# Reshaping a minibinder against a Dialister DUF1659 protein

A leucine near the end of a helix stood out on the target, a DUF1659 domain-containing protein from Dialister: side chains from separate helices of the 89-residue minibinder converged on it. Nothing here was made or assayed; all structures and binding effects are predictions.

Target sequence: MMAVSKSVEKTRLLVRVENTDGSLKNLAFNNIRESASDEELLHAGKAIAGLQVKALDSLRRSDVAVLTDGD

Starting binder: SDEAEALFKALEAAVKKGDKLAVVRAVRRLSELAGDDPKKAERIYERGMKYFSKGSGKDQRKAMMYLAFLQVFTQGLFEQIEKQFKAQQ

Predicted structure:
Amino acid sequence: MMAVSKSVEKTRLLVRVENTDGSLKNLAFNNIRESASDEELLHAGKAIAGLQVKALDSLRRSDVAVLTDGD
Amino acid sequence: SDEAEALFKALEAAVKKGDKLAVVRAVRRLSELAGDDPKKAERIYERGMKYFSKGSGKDQRKAMMYLAFLQVFTQGLFEQIEKQFKAQQ
């Protein structure tokens, strides 16, 4: 019985938006709901870019997870 | 519940005015109805999507976009977002 458990401890959403002068700005949002899907995160990233009135350049999901021995 | 519908109307009005802080606050209050319960957040999200999908205007489409925060953000994160957008104003 050598199953490995993975438990997501923290999820971050990293939103890169493009300023009007073409430069890029990185926004980090910690404490995202761990149950959020990639699709839900994409929609939220677009909404954040909309609040910034800037084009969305890219969106990244970052998870930190604990790996433990299973039963 | 009529409280969620009142907040959908407030969100739509905030979008129409272009009032970013009012947008965040309206969605934050919708999130407070759900607490930290993802299933309640999903139900409120679905209600909001139905509410706004009856219209075809840009304001309704933007409001639907902002409902995405309900599926993703915790209460503490809404506070951080308000601070970040205020600092960028």

That leucine, Leu51, formed a nonpolar surface with the target's Phe29, Ile32, Ala44, Ala47 and Ile48, bordered by Arg33 and Glu40. The binder covered it mainly with helices 4 and 5 and the loop between them. Each trial changed the baseline, the best binder up to that point.

## Trial 1: G35K, M65E, Y66K, Q71P

Together, G35K, M65E, Y66K and Q71P were predicted to destabilize the complex. Binder Met65 and Tyr66 had covered target Ala47, with the tyrosine also reaching Leu51. The variant could not be placed reliably, but putting charges against that nonpolar patch was a plausible cost.

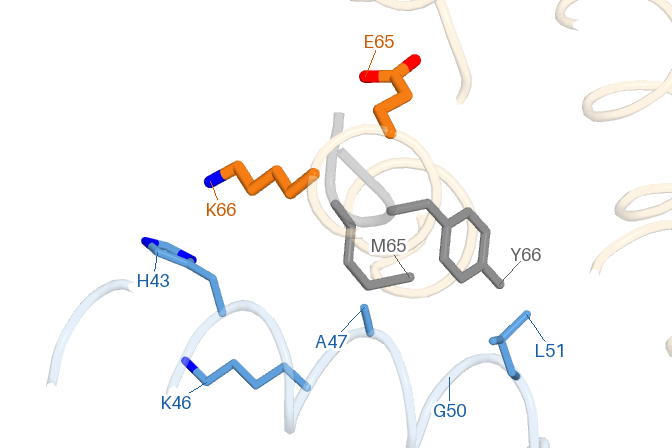
Y66K and M65E near target Ala47 and Leu51, with old side chains gray, new ones orange and target residues blue. In every panel, a dashed line is a polar contact in that particular model; only those that persist from model to model count as bonds in the text.

## Trial 2: Y66F, V72K

The Y66F, V72K variant was predicted to bind more weakly. Binder Val72 had nestled among target Ile32, Glu40, Leu41 and Ala44. A long, charged lysine probably fitted poorly there, although no dependable structure emerged and Y66F could have contributed.

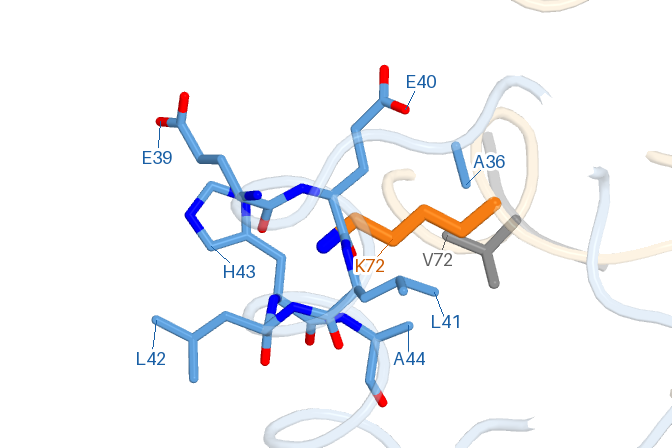
V72K laid onto the earlier design's pose, near target Glu40, Leu41 and Ala44.

## Trial 3: E42R, Q71P

E42R with Q71P was predicted to stabilize the complex greatly. On binder helix 3, Glu42 had faced the like charge of target Glu40; arginine instead formed a salt bridge to it and a hydrogen bond to the target's Ser35 backbone. Binder Pro71 gave up glutamine's hydrogen bond to Glu40 but stayed against it. Turning repulsion into attraction seemed the likeliest explanation, though the changes came as a pair. Both entered the baseline.

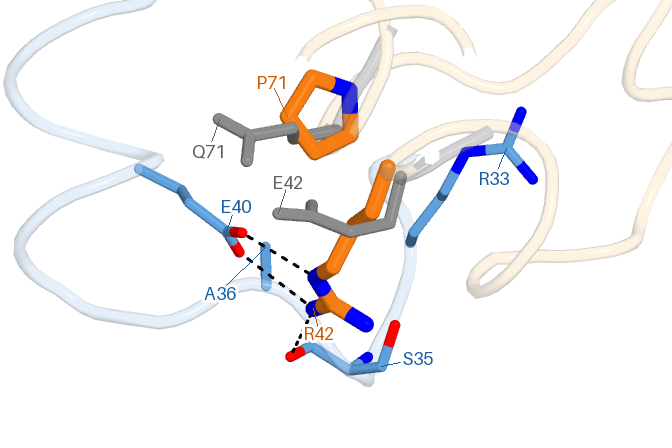
Q71P and E42R with target Ser35 and Glu40.

## Trial 4: R42Y, F69I, V72M, L77F

Combining R42Y, F69I, V72M and L77F gave a design predicted to bind much more weakly. Its placement was uncertain. It lacked the charge that had paired with target Glu40 and reshaped the side chains covering Phe29, Ile32 and Ile48, so several causes were possible.

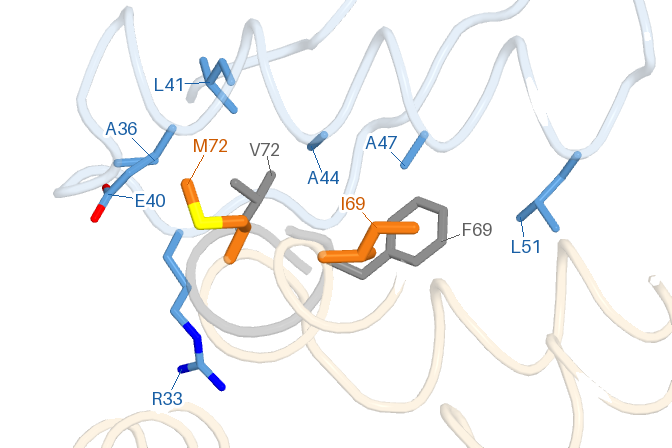
V72M and F69I near target Leu41, Ala44 and Leu51.

## Trial 5: L77A

With L77A alone, the binder was predicted to bind more tightly, and the change was kept. Leu77, on binder helix 5, had rested on target Phe29 and Ile32, whereas alanine made no lasting contact. The contacts did not explain the gain.

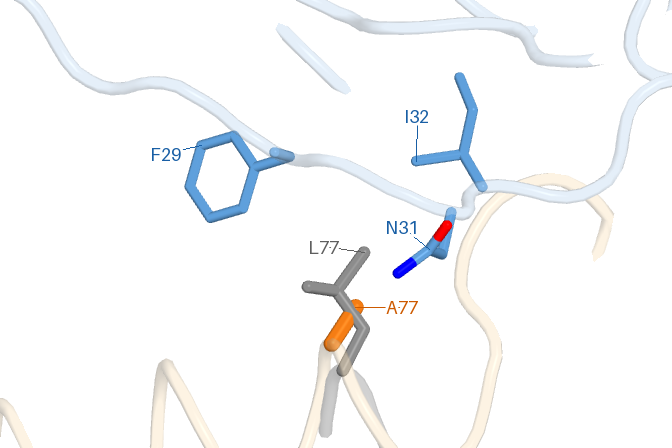
L77A beside target Phe29, Asn31 and Ile32.

## Trial 6: R42I, P71W

R42I and P71W were predicted to destabilize the complex severely. No trustworthy arrangement resulted, but isoleucine could not reproduce arginine's bonds to target Ser35 and Glu40, and tryptophan may have crowded the spot where proline had met Glu40.

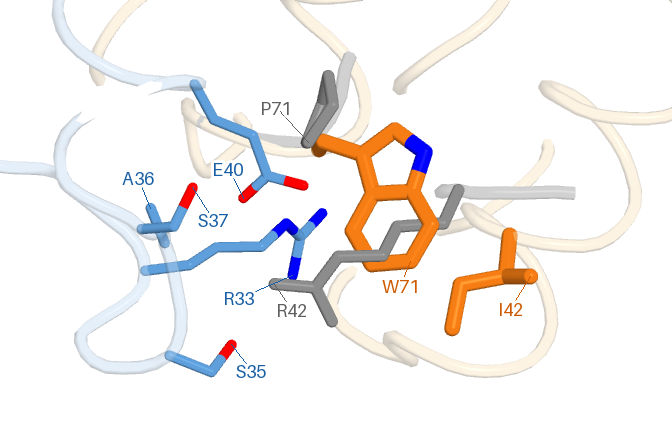
P71W and R42I near target Ser35 and Glu40.

## Trial 7: P38I, R42K, A68Q, L70F

The design carrying P38I, R42K, A68Q and L70F was predicted to bind far more weakly. Binder Lys42 kept the salt bridge to target Glu40 but lost the bond to Ser35, and Ile38 only grazed that serine. Backbone hydrogen bonds from binder positions 35 and 70 to target Arg33 also disappeared. A new bond from binder Gln68 to target His43 apparently could not compensate.

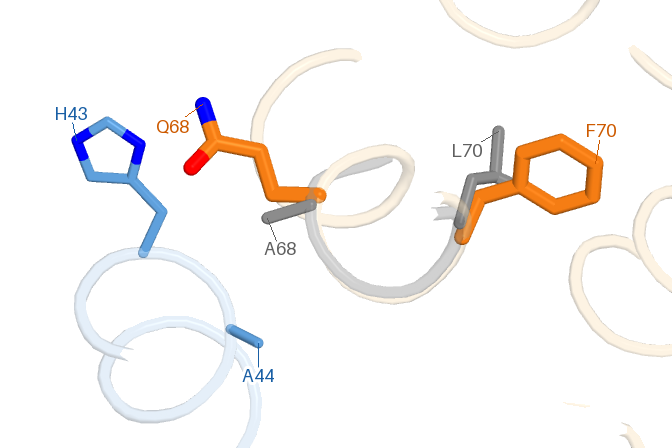
A68Q and L70F with target His43 and Ala44.

## Trial 8: R42H, P71H

R42H plus P71H was predicted to destabilize the complex. Binder His71 gained a hydrogen bond to target Glu40, but His42 no longer engaged the target. Shorter and mostly neutral, histidine was probably a poor substitute for arginine.

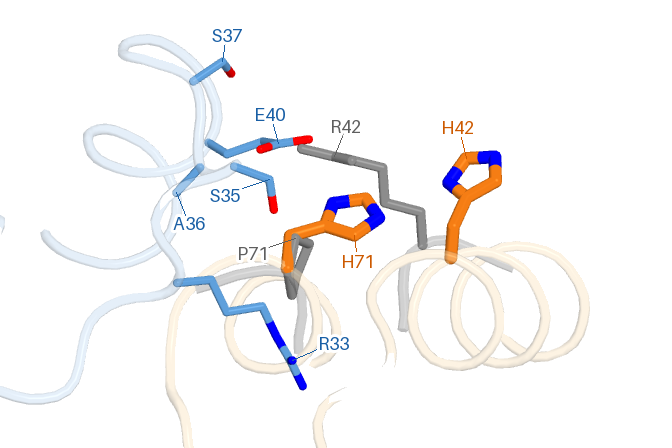
P71H and R42H around target Ser35 and Glu40.

## Trial 9: R42K, A68F, V72F, F85S

After R42K, A68F, V72F and F85S, the binder was predicted to bind much more weakly. The model settled on no clear orientation. Rings replacing the compact binder Ala68 and Val72 may have collided with the target helix, while serine removed a ring that had covered target Leu51.

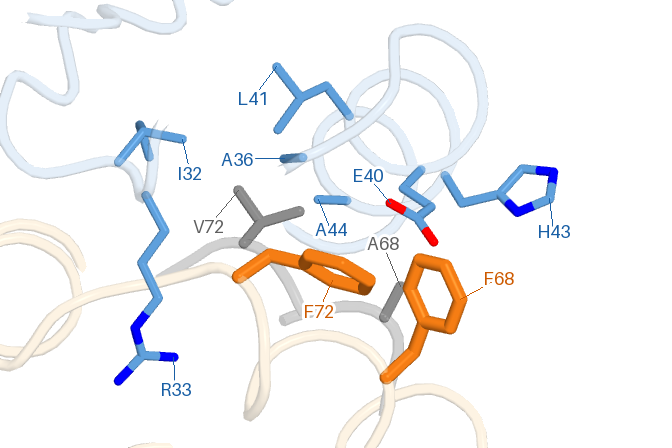
V72F and A68F near target Ile32, Glu40 and His43.

## Trial 10: D36T, F69W, Q80D, A87E

D36T, F69W, Q80D and A87E were jointly predicted to stabilize the complex, and all were carried forward. On binder helix 4, Trp69 retained phenylalanine's packing against target Ala44, Ala47, Ile48 and Leu51 and added a hydrogen bond to the Ala44 backbone, as an indole NH allows. Binder Thr36 and Glu87 made little or no contact, and Asp80 lost glutamine's bond to target Ala28. Tryptophan was thus the likeliest contributor, though it was not isolated.

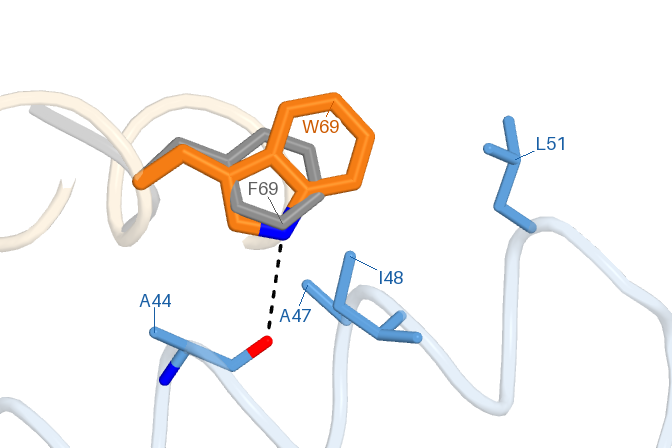
F69W against target Ala44, Ala47, Ile48 and Leu51.

## Trial 11: A77W, D80L

The pair A77W and D80L was predicted to destabilize the complex. Binder Trp77 reached target Phe29 and Ile48, but binder Ile81 lost those same partners, and Leu80 found none. The large ring seemed to displace existing packing.

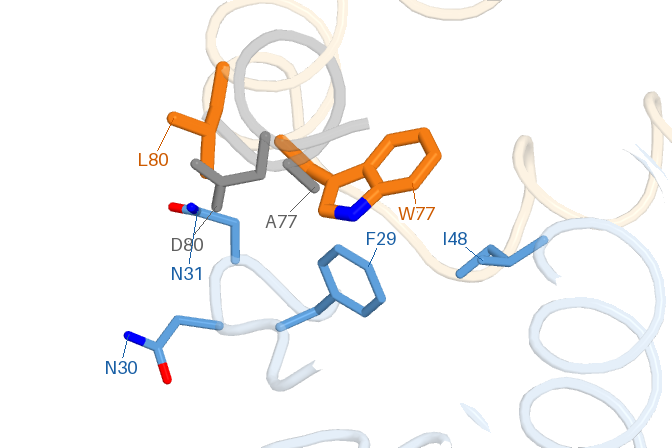
A77W and D80L with target Phe29, Asn31 and Ile48.

## Trial 12: D80Q

D80Q left predicted binding essentially unchanged, so aspartate stayed. Glutamine regained its hydrogen bond to the target's Ala28 backbone and its contact with Phe29, while binder Gln84 let go of target Leu27 and Phe29. Gains and losses may have cancelled.

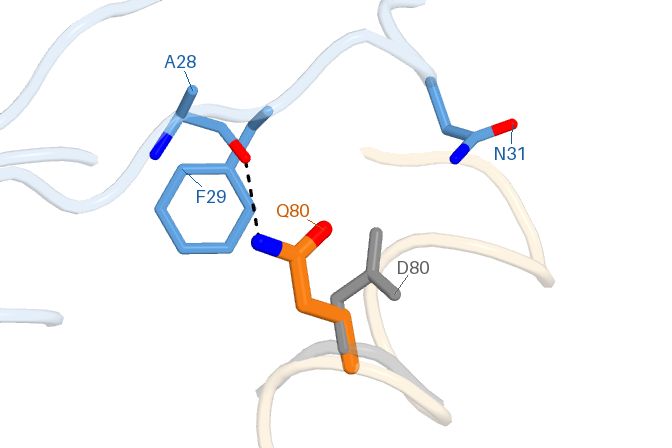
D80Q beside target Ala28, Phe29 and Asn31.

## Trial 13: K20V, T36D, P38V, G76H

With K20V, T36D, P38V and G76H, the design was predicted to bind more weakly. Binder Val20 still met target Leu51, and binder Val38 and His76 gained contact with target Arg33 and Asn31, respectively. However, binder Val24 left target Leu51 and binder Gln84 left target Leu27. No single cause stood out.

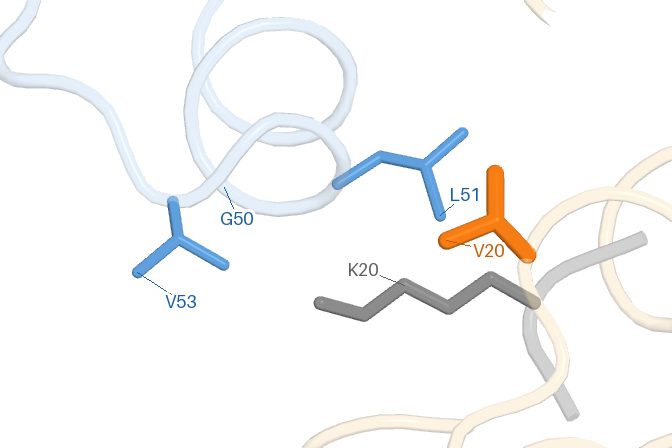
K20V near target Gly50, Leu51 and Val53.

## Trial 14: S31E, D37Q, I81M, Q88L

S31E, D37Q, I81M and Q88L were predicted to destabilize the complex sharply. Binder Ser31 had hydrogen-bonded to target Arg33, while binder Ile81 had lain against target Phe29 and Ile48, and binder Gln88 against target Gln52. Without a reliable model of the variant, the damage could not be assigned.

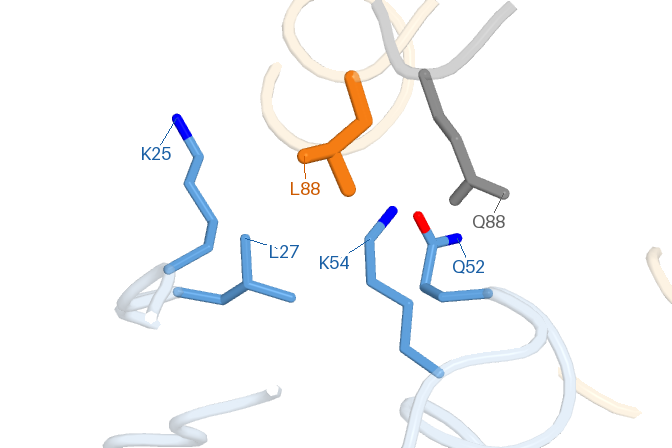
Q88L near target Leu27, Gln52 and Lys54.

## Trial 15: P71I, Q84Y

The P71I, Q84Y variant was predicted to bind more weakly. Both positions kept their partners, and binder Tyr84 added a bond to the target's Ala28 backbone. Yet binder Ser31 and Gly35 lost their hydrogen bonds to target Arg33, which perhaps mattered more.

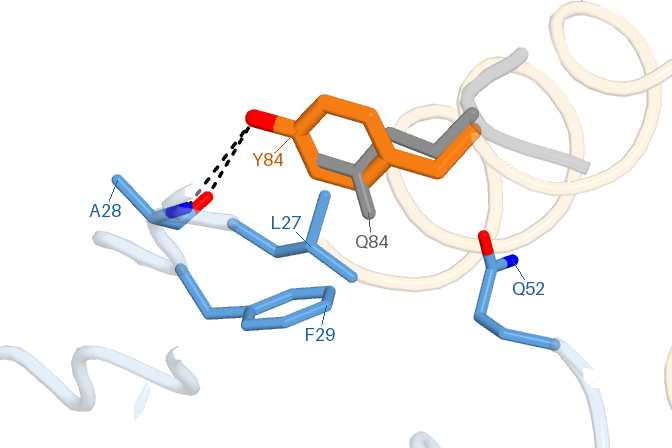
Q84Y with target Leu27, Ala28 and Phe29.

## Trial 16: K20L, M65F, P71I, I81K

As a group, K20L, M65F, P71I and I81K were predicted to destabilize the complex greatly. The binder's position was left unresolved. Its Lys81 was a natural suspect, bringing a charge to where isoleucine had met the nonpolar target Phe29 and Ile48, but the other changes could have shared the cost.

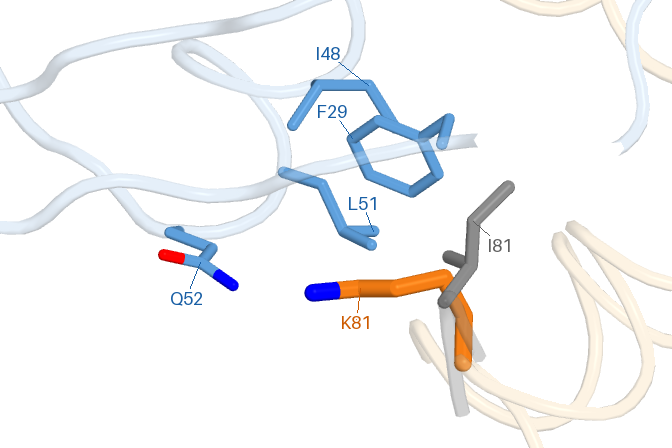
I81K laid onto the earlier design's pose, near target Phe29 and Ile48.

## Trial 17: G35D, Y66M

A binder bearing G35D and Y66M was predicted to bind more weakly. Its Met66 kept contact with target Leu51 and added Ala47, but its Asp35 lost glycine's backbone bond to target Arg33. That binder loop may have needed glycine's flexibility more than a complementary charge.

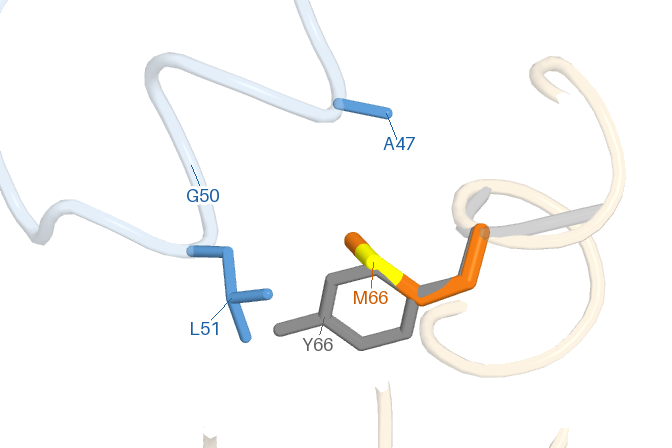
Y66M against target Ala47, Gly50 and Leu51.

## Trial 18: R42Q

On its own, R42Q was predicted to destabilize the complex. Glutamine merely brushed target Glu40, losing both the salt bridge and the bond to target Ser35. This isolated the value of binder Arg42, which probably lay in its charge and reach.

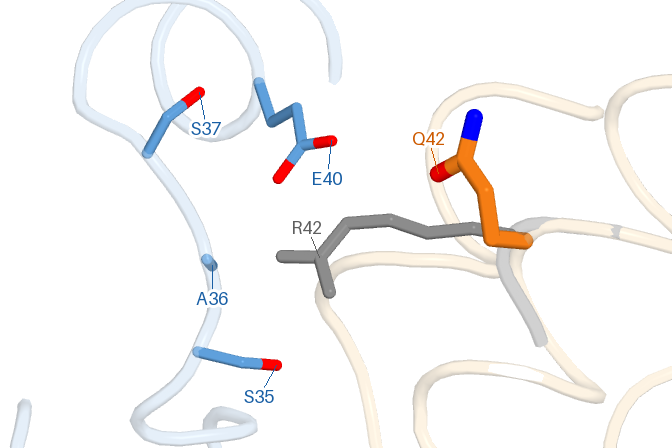
R42Q beside target Ser35 and Glu40.

## Trial 19: T74Y

T74Y made no appreciable difference to predicted binding, and threonine was retained. Tyrosine traded one hydrogen bond to target Asn31 for another to Glu34, while the backbone pairing with Asn31 survived. This binder loop position seemed to work largely through its main chain.

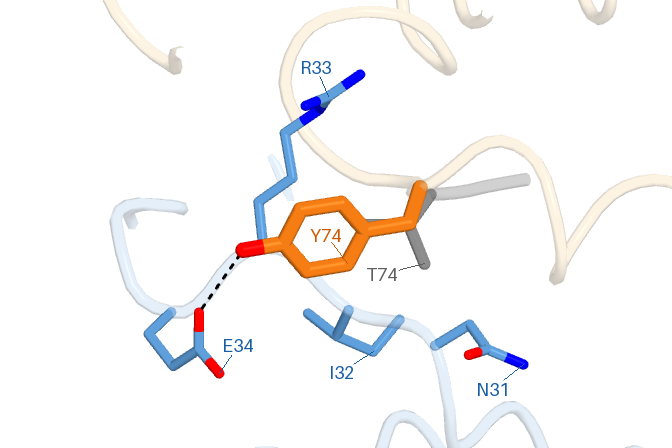
T74Y along target Asn31, Ile32, Arg33 and Glu34.

## The design with D36T, E42R, F69W, Q71P, L77A, Q80D and A87E

The best design came from trial 10 and was predicted to bind far more tightly than the start, with a confidently modelled interface.

Final binder: SDEAEALFKALEAAVKKGDKLAVVRAVRRLSELAGTDPKKARRIYERGMKYFSKGSGKDQRKAMMYLAWLPVFTQGAFEDIEKQFKEQQ

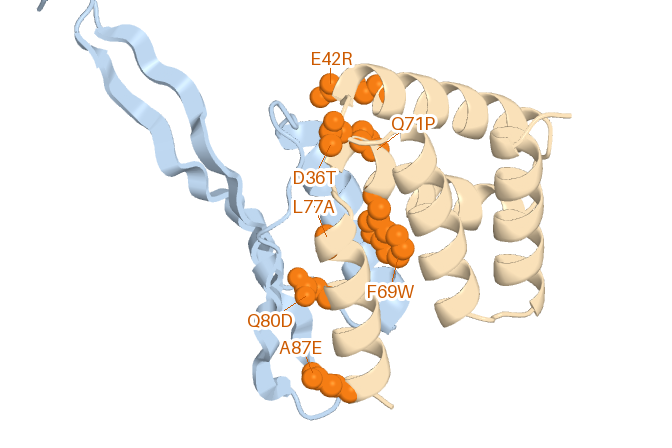
The whole final complex, with the target pale blue, the binder pale orange and side chains that differ from the start as orange spheres.

## What the target wanted

At the polar edge, the predictions favored arginine at binder position 42, long enough to engage both target Glu40 and the Ser35 backbone. They also favored preserving the hydrogen bonds to target Arg33 from binder Ser31 and the backbones of Gly35, Leu70, Val72 and Phe73. Proline served at binder position 71, while position 74 accepted threonine or tyrosine.

Over the nonpolar surface, the preferred binder placed a compact Val72 between target Ile32 and the helix, aromatic Trp69 and Phe73 over target Ala44 and Ile48, and Ile81 against target Phe29. Binder Lys20, Val24, Tyr66 and Phe85 surrounded target Leu51, and binder position 77 did best small.

The predictions argued against an acid facing target Glu40, charges on the nonpolar patch, and extra bulk at binder positions 68, 72 and 77, although most of that evidence came from combined changes. New contacts that came at the expense of the bonds to target Arg33 did not improve predicted binding.